# Edits to a minibinder against a DUF465 domain-containing protein

The target is a DUF465 domain-containing protein.

Target sequence: MATEDPGKIAAQLVELRVEHRDLDEAIARLAADRGADELTLKRLKKRKLRIKDMITALESRLIPDLDA

Starting binder sequence: SEEEVERLIRELEELLREFERLLEEFERRAGADDPAAVAFERALRKAEEALRRVKREEKSAREKADILRRLIEEVRQFIRIIRILLRMQ

A model of the two together, with the target as the first chain:
């Protein structure tokens, strides 16, 4: 069970969103490089997707009314 | 377009000022060493750096606008979260 402290959940959520953006930028830069390692690119994309899933899970626990 | 990029920059700057104001209030109430306060401060600084990077990069207006829209949405989410925490305090 994840922590019940909203402040700690919020801290994790903010950190994951920052990491997600950093990965998005790194992926874009690597993808534009003709010499880019395809395995590295696929690994980064997989990590980005995993971070997105973690963000979704944490949002549902911190802010249940986030859905429009 | 270059006009759209300028609009997005202004919107992001307004959001960053609001984020900073809310963070200052949260730090006053919860303490600057609170884990959420530390995370928000880092997020604010990284968003400011990302804006500076977009301004100096040699990218098309379309590419800059796409980056700015993502940053704006991210900062809006940070503001939403900190407002929720402030209401809980």
């Amino acid at each position: 069970m994840a922590t019940e402290d909203p402040g700690k959940i919020a801290a994790q959520l903010v950190e994951l969103r920052v990491e997600h953006r950093d990965l998005d930028e790194a992926i874009a830069r690597l993808a534009a490089d003709r010499g880019a390692d395809e395995l590295t690119l696929k690994r980064l994309k997989k990590r980005k997707l995993r971070i997105k899933d973690m963000i979704t899970a944490l949002e549902s626990r911190l802010i249940p009314d986030l859905d429009a | 377009s270059e006009e759209e990029v300028e609009r997005l920059i202004r919107e992001l700057e307004e959001l960053l000022r609001e984020f900073e104001r809310l963070l200052e209030e949260f730090e006053r109430r919860a303490g600057a060493d609170d884990p959420a306060a530390v995370a928000f401060e880092r997020a604010l600084r990284k968003a400011e750096e990302a804006l500076r990077r977009v301004k100096r990069e040699e990218k098309s207006a379309r590419e800059k606008a796409d980056i700015l829209r993502r940053l704006i949405e991210e900062v809006r989410q940070f503001i939403r979260i900190i407002r929720i925490l402030l209401r809980m305090q």

All structures and binding effects described here are computed predictions, not experimental measurements.

## Phe78 to Tyr and Arg80 to Tyr

In the binder's third helix, Phe78 rests against target Val14 and Arg17, and Arg80 against target Leu66. Both become Tyr, with essentially no predicted effect on affinity.

Tyr78 keeps the same partners, as suits a similar ring, while Tyr80 shifts to target Ile63. Binder Arg70 loses its salt bridge to target Asp24. The starting binder remains the best design so far.

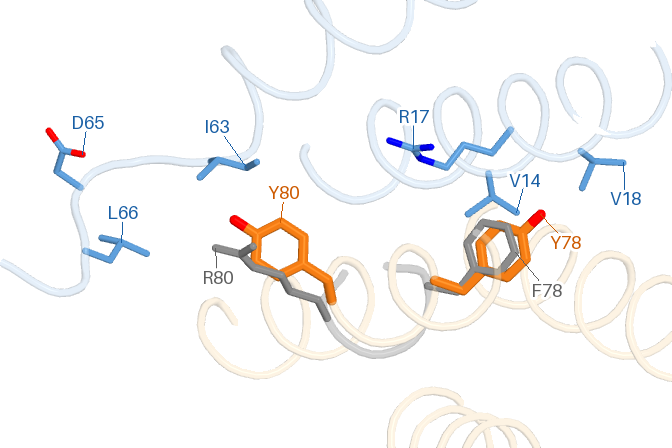
Phe78 to Tyr and Arg80 to Tyr near target Val14, Arg17, Ile63 and Leu66, with old side chains gray, new ones orange and target residues blue. Each close-up shows one of several predicted models, with close polar atoms joined by dashes; the text follows the consensus of the predictions, so the two can differ.

## Phe40 to Tyr, Leu71 to Lys and Arg80 to Lys

Binder Phe40, in the second helix, touches target Val14, while Leu71 and Arg80 touch target Arg21 and Leu66, respectively. With Tyr40, Lys71 and Lys80, predicted affinity goes down.

The mutant cannot be placed reliably on the target and is dropped. Lys71 may be repelled by target Arg21, though no edit is tested alone.

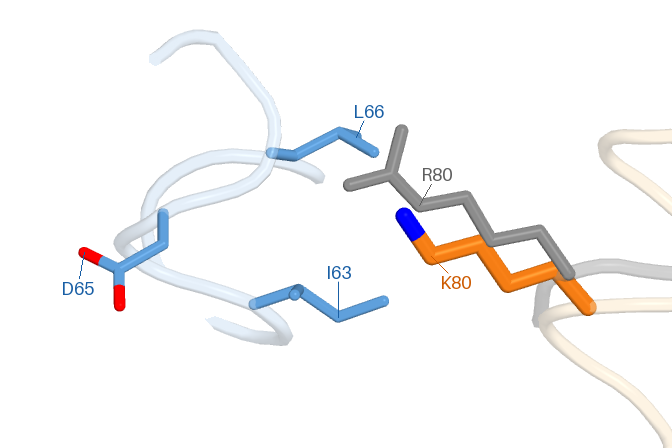
Arg80 to Lys beside target Ile63, Asp65 and Leu66.

## Ala36 to Val, Lys46 to Val and Arg53 to Tyr

Along the binder's second helix, Ala36 sits against target Gly7, Lys46 touches target Val18 and pairs with Asp22, and Arg53 pairs with target Glu25. Substituting Val, Val and Tyr greatly weakens predicted binding.

No dependable complex emerges, and the edits are discarded. The charges behind both salt bridges are gone, and branched Val36 may crowd the target backbone at Gly7.

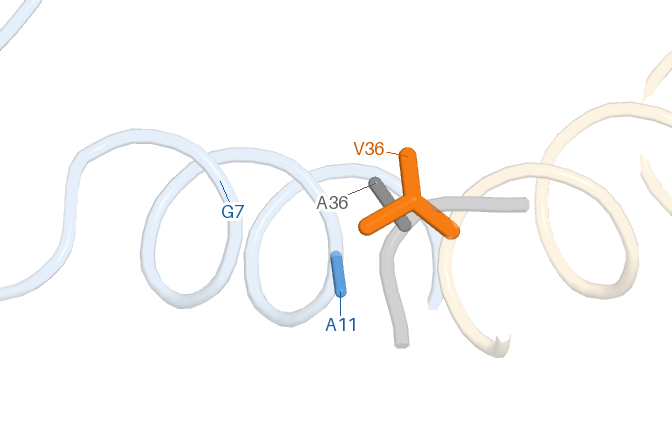
Ala36 to Val beside target Gly7 and Ala11.

## Ala50 to Asp and Glu74 to Leu

Binder Ala50 only grazes target Arg21, whereas Glu74 lies against that arginine and forms a salt bridge with it. The predicted effect of Asp50 and Leu74 on affinity is strongly beneficial.

Asp50 takes over the salt bridge, and Leu74 nestles against target Arg17, Val18 and Arg21. The pair probably divides the work: the acid meets the arginine's charge, while leucine covers the valine and the arginines' hydrocarbon stems. Binder Lys46 loses its pairing with target Asp22 and now lies near the like charge of Arg21. Both edits are carried forward in the new best design so far.

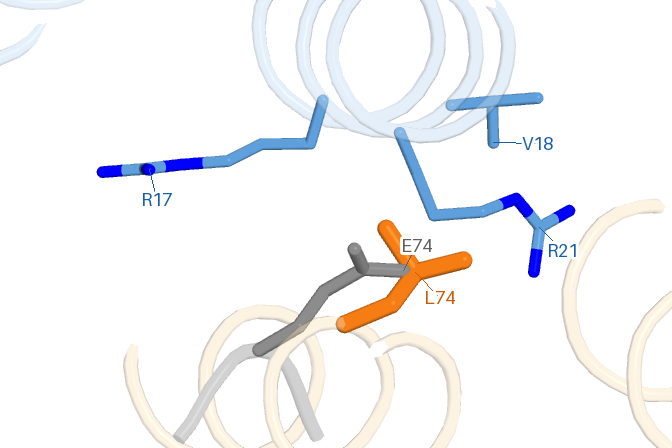
Glu74 to Leu among target Arg17, Val18 and Arg21.

## Arg70 to Lys, Ile84 to Glu and Leu85 to Met

Binder Arg70 contacts target Arg21 and Glu25 and pairs with Asp24. Binder Ile84 touches target Leu62 and Ile63, and Leu85 touches target Pro6 and Ala10. With Lys70, Glu84 and Met85, predicted affinity falls sharply.

Lys70 retains only the salt bridge, Glu84 touches only Ile63, and Met85 adds Leu62. Binder Leu74 also loses target Val18, and Met88 loses target Pro6. A charge on the nonpolar patch around target Ile63 is one plausible cost. None of the edits is kept.

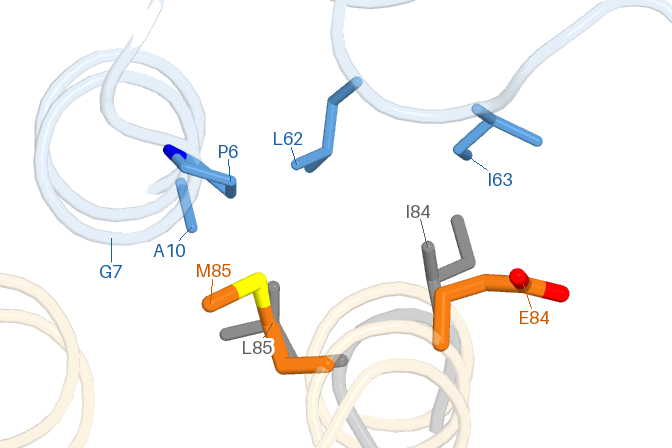
Ile84 to Glu and Leu85 to Met near target Pro6, Ala10, Leu62 and Ile63.

## Arg42 to Lys and Phe78 to Leu

Binder Arg42 has no lasting target contact, and Phe78 now lies against target Val14 and Val18. Changing them to Lys and Leu improves predicted binding.

Lys42 stays clear of the target, and Leu78 touches only Val14. Binder Lys46 regains its salt bridge to target Asp22, while Arg70 loses its own to Asp24. The smaller leucine may let the helices settle better, although its contribution is not isolated. This mutant becomes the best design so far.

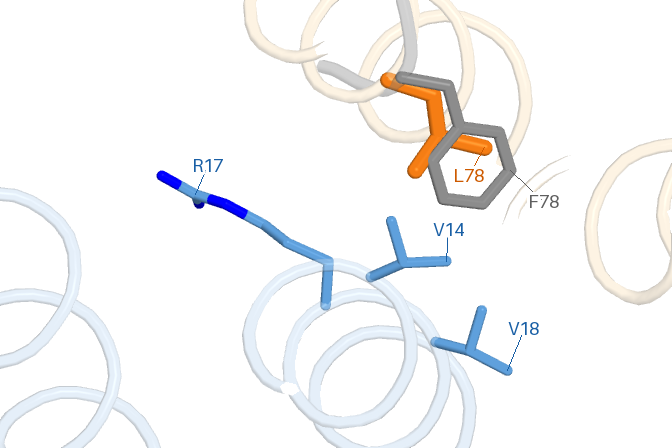
Phe78 to Leu near target Val14, Arg17 and Val18.

## Leu71 to Glu, Gln77 to Leu and Leu85 to Lys

Binder Leu71 brushes target Arg21, Gln77 lies along target Arg17 and hydrogen-bonds to it, and Leu85 covers target Pro6 and Ala10. The expected effect of Glu71, Leu77 and Lys85 is strongly detrimental.

The binding geometry becomes uncertain, and the mutant is set aside. Leu77 cannot make the side-chain hydrogen bond, and Lys85 brings charge to a nonpolar surface. Both mutants that charge position 71 fare poorly, whichever the sign, but each carries other edits.

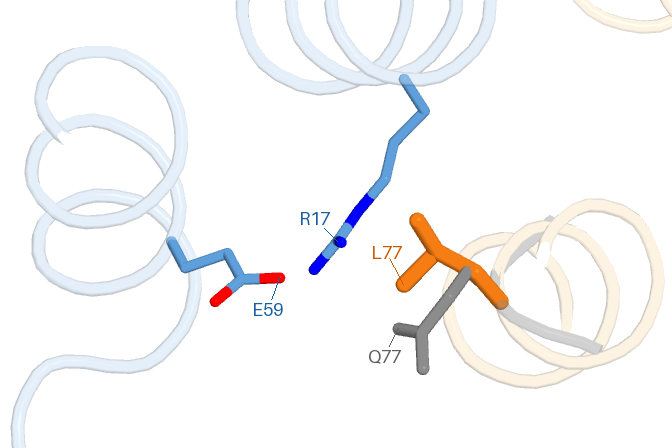
Gln77 to Leu, overlaid on the earlier design's pose, with target Arg17 and Glu59.

## Ala39 to Val and Asp50 to His

Binder Ala39 fits against target Ala11 and Val14, and Asp50 pairs with target Arg21. With Val39 and His50, predicted affinity drops steeply.

The model finds no convincing placement, so neither edit is retained. Valine may be too bulky where the helices approach closely, and histidine lacks the negative charge that complements the arginine.

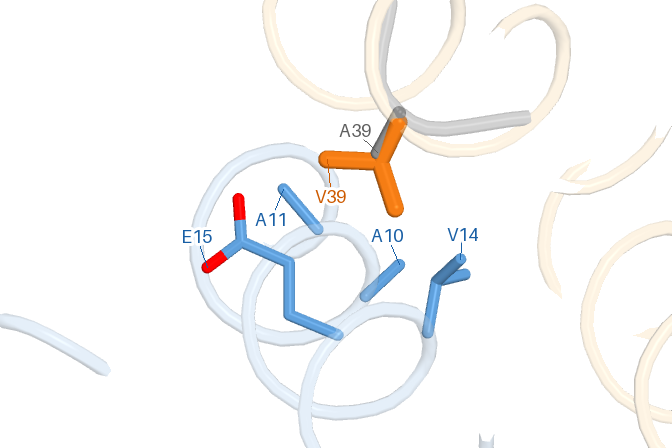
Ala39 to Val, overlaid on the earlier design's pose, near target Ala11 and Val14.

## Glu2 to Arg, Phe40 to Leu and Ile67 to Met

Binder Glu2 is away from the interface, Phe40 touches target Val14, and Ile67 skims target Glu25. Introducing Arg2, Leu40 and Met67 strengthens predicted binding.

The edited positions keep essentially the same contacts, while binder Ile81 shifts from target Ala10 to Val14. Leu40 may permit a snugger fit around that valine, but the contacts do not clearly explain the gain. All three edits enter the best design so far.

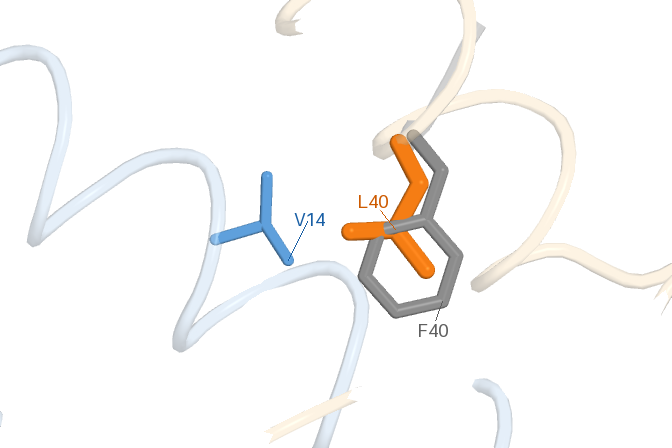
Phe40 to Leu beside target Val14.

## Arg53 to Lys and Leu74 to Phe

Binder Arg53 now sits near the like charge of target Arg21, and Leu74 contacts target Arg17, Val18 and Arg21. The predicted effect of Lys53 and Phe74 is highly unfavorable.

Lys53 makes no stable contact, Phe74 keeps leucine's partners, and binder Asp50 is no longer close to target Asp22. Easing like-charge contacts would ordinarily help, so these changes do not account for the result. The rigid ring may simply fit less well. Both edits are rejected.

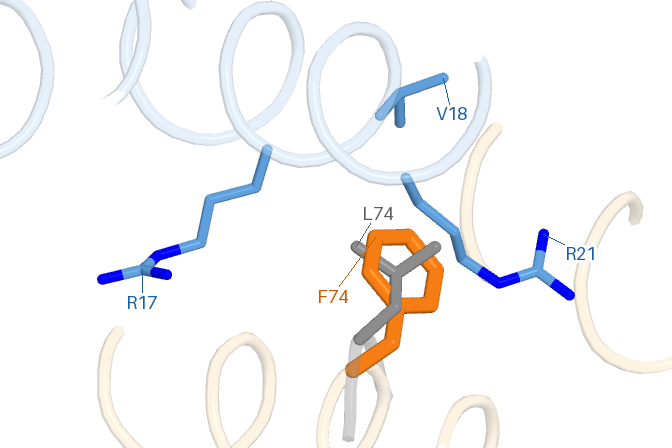
Leu74 to Phe among target Arg17, Val18 and Arg21.

## Ala36 to Phe, Leu74 to Lys and Ile81 to Trp

Binder Ala36 meets target Gly7 closely enough for a hydrogen bond between backbones. Binder Leu74 lies among target Arg17, Val18 and Arg21, and Ile81 against target Leu13 and Val14. With Phe36, Lys74 and Trp81, expected affinity is far lower.

No trustworthy arrangement is found, and the mutant is abandoned. The large rings could hold the helices apart, and Lys74 would put positive charge between arginines.

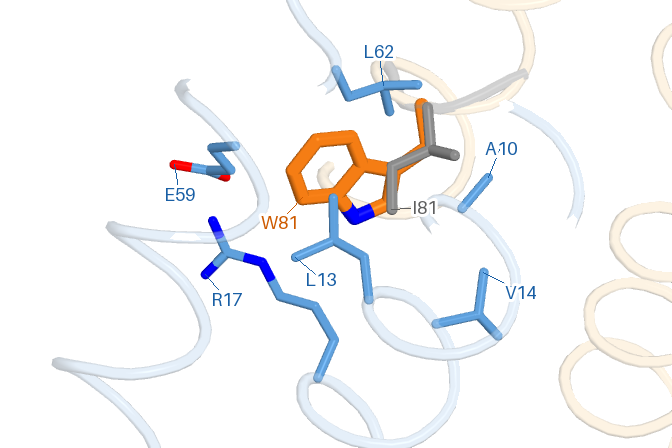
Ile81 to Trp, overlaid on the earlier design's pose, near target Ala10, Leu13, Val14 and Leu62.

## Leu40 to Phe and Ile81 to Met

Binder Leu40 touches target Val14, and Ile81 touches target Leu13 and Val14. Restoring Phe40 while introducing Met81 weakens predicted binding.

Both keep their partners, but binder Arg80 loses a salt bridge to target Glu59, and Met88 loses contact with target Leu62. Altered packing around Val14 may displace the end of the third helix. The result fits a preference for Leu40, though Met81 could equally be responsible. Neither edit is kept.

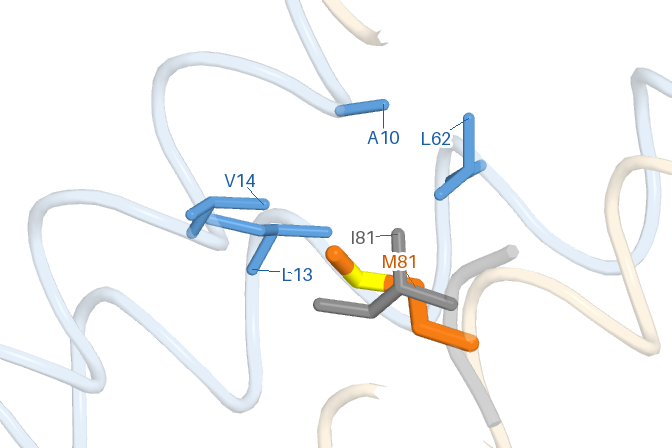
Ile81 to Met near target Ala10, Leu13, Val14 and Leu62.

## Phe26 to Tyr and Arg45 to Glu

Neither binder Phe26, in the first helix, nor Arg45, in the second, steadily touches the target. No appreciable effect on affinity is expected from Tyr26 and Glu45.

The new side chains also stay off the target, probably explaining why even a charge reversal is tolerated. The best design so far stands.

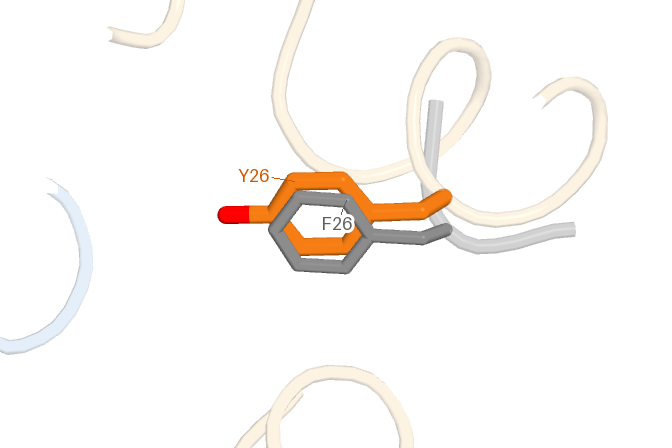
Phe26 to Tyr, with no target residue close enough to draw.

## Glu3 to Arg and Ala47 to Ser

Binder Glu3 and Ala47 both lack persistent target contacts. With Arg3 and Ser47, predicted affinity stays about level.

Neither replacement engages the target, so the interface presumably changes little. The edits are not adopted.

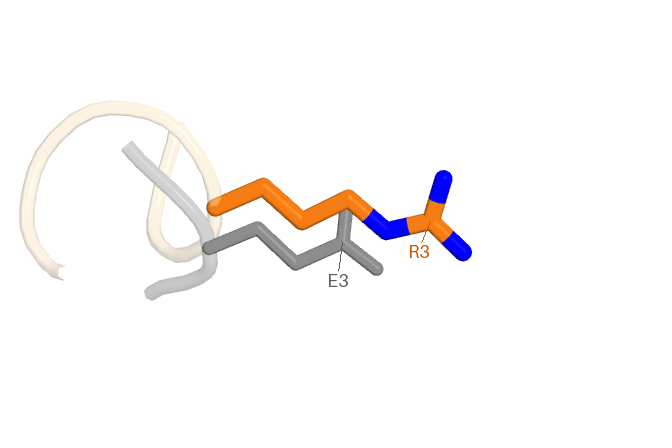
Glu3 to Arg, with no target residue within drawing range.

## Glu24 to Asp and Phe26 to Tyr

Binder Glu24 and Phe26 lie in the first helix, off the interface. Changing them to Asp and Tyr leaves predicted binding much the same.

Both edits are conservative and create no target contact, which likely explains the result. Neither is carried forward.

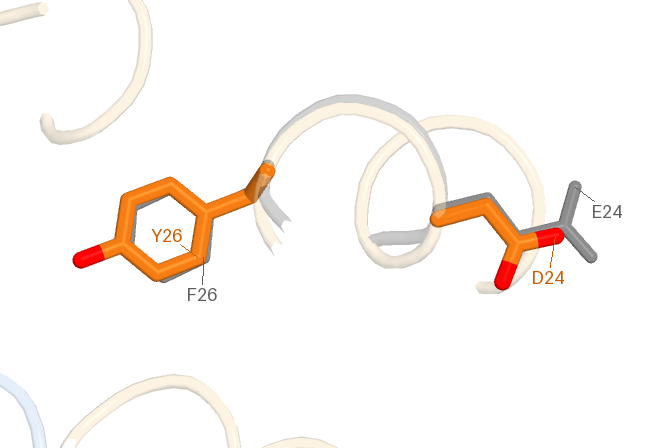
Glu24 to Asp and Phe26 to Tyr, with no target residue near enough to show.

## Asp34 to Glu and Glu58 to Arg

In the binder's loops, Asp34 lightly touches target Gly7, and Glu58 has no regular target contact. The predicted effect of Glu34 and Arg58 is negligible.

Neither new residue holds a contact. Binder Ala36 loses its backbone hydrogen bond to target Gly7, suggesting that this bond is dispensable. The best design so far is unchanged.

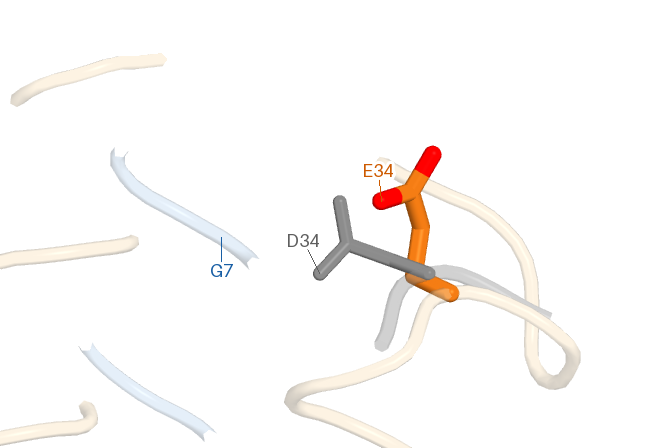
Asp34 to Glu near target Gly7.

## The final design and what the target favors

The best design overall carries Glu2 to Arg, Phe40 to Leu, Arg42 to Lys, Ala50 to Asp, Ile67 to Met, Glu74 to Leu and Phe78 to Leu. It is predicted to bind far better than the starting binder, with a confidently modelled interface.

Final binder sequence: SREEVERLIRELEELLREFERLLEEFERRAGADDPAAVALEKALRKAEEDLRRVKREEKSAREKADMLRRLIELVRQLIRIIRILLRMQ

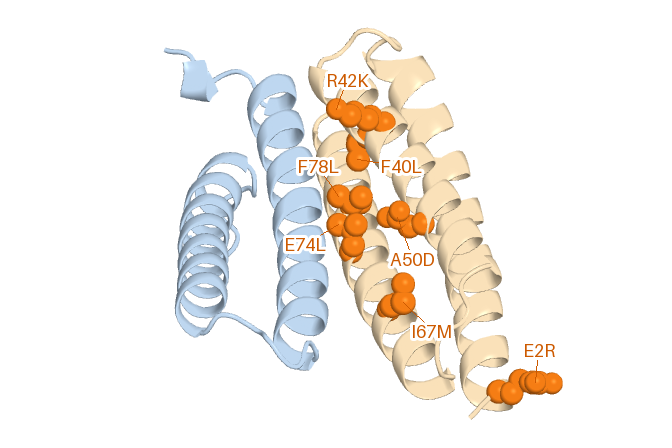
The whole final complex, with the target pale blue, the binder pale orange and side chains that differ from the start as orange spheres.

Because the edits come in groups, preferences at individual positions are inferences. The predictions favor aliphatic side chains on the binder's second and third helices: Leu40, Leu78 and Ile81 around target Val14, and Leu74 against target Arg17, Val18 and Arg21. Small alanines at binder positions 36 and 39 suit the close approach to target Gly7 and Ala11, while nonpolar Ile84, Leu85 and Met88 cover the patch formed by target Pro6, Ala10, Leu62 and Ile63.

Complementary polar groups border this core. Binder Asp50 pairs with target Arg21, and binder Gln77 hydrogen-bonds to target Arg17. Binder Lys46, Arg70 and Arg80 meet target Asp22, Glu25 and Glu59, respectively, although the Lys46 and Arg70 bridges come and go as designs improve.

The predictions argue against added bulk at binder positions 36, 39 and 81, a ring or positive charge at 74, charges at 71, 84 and 85, and loss of the acid at 50. Mutants edited only outside the main interface make little predicted difference.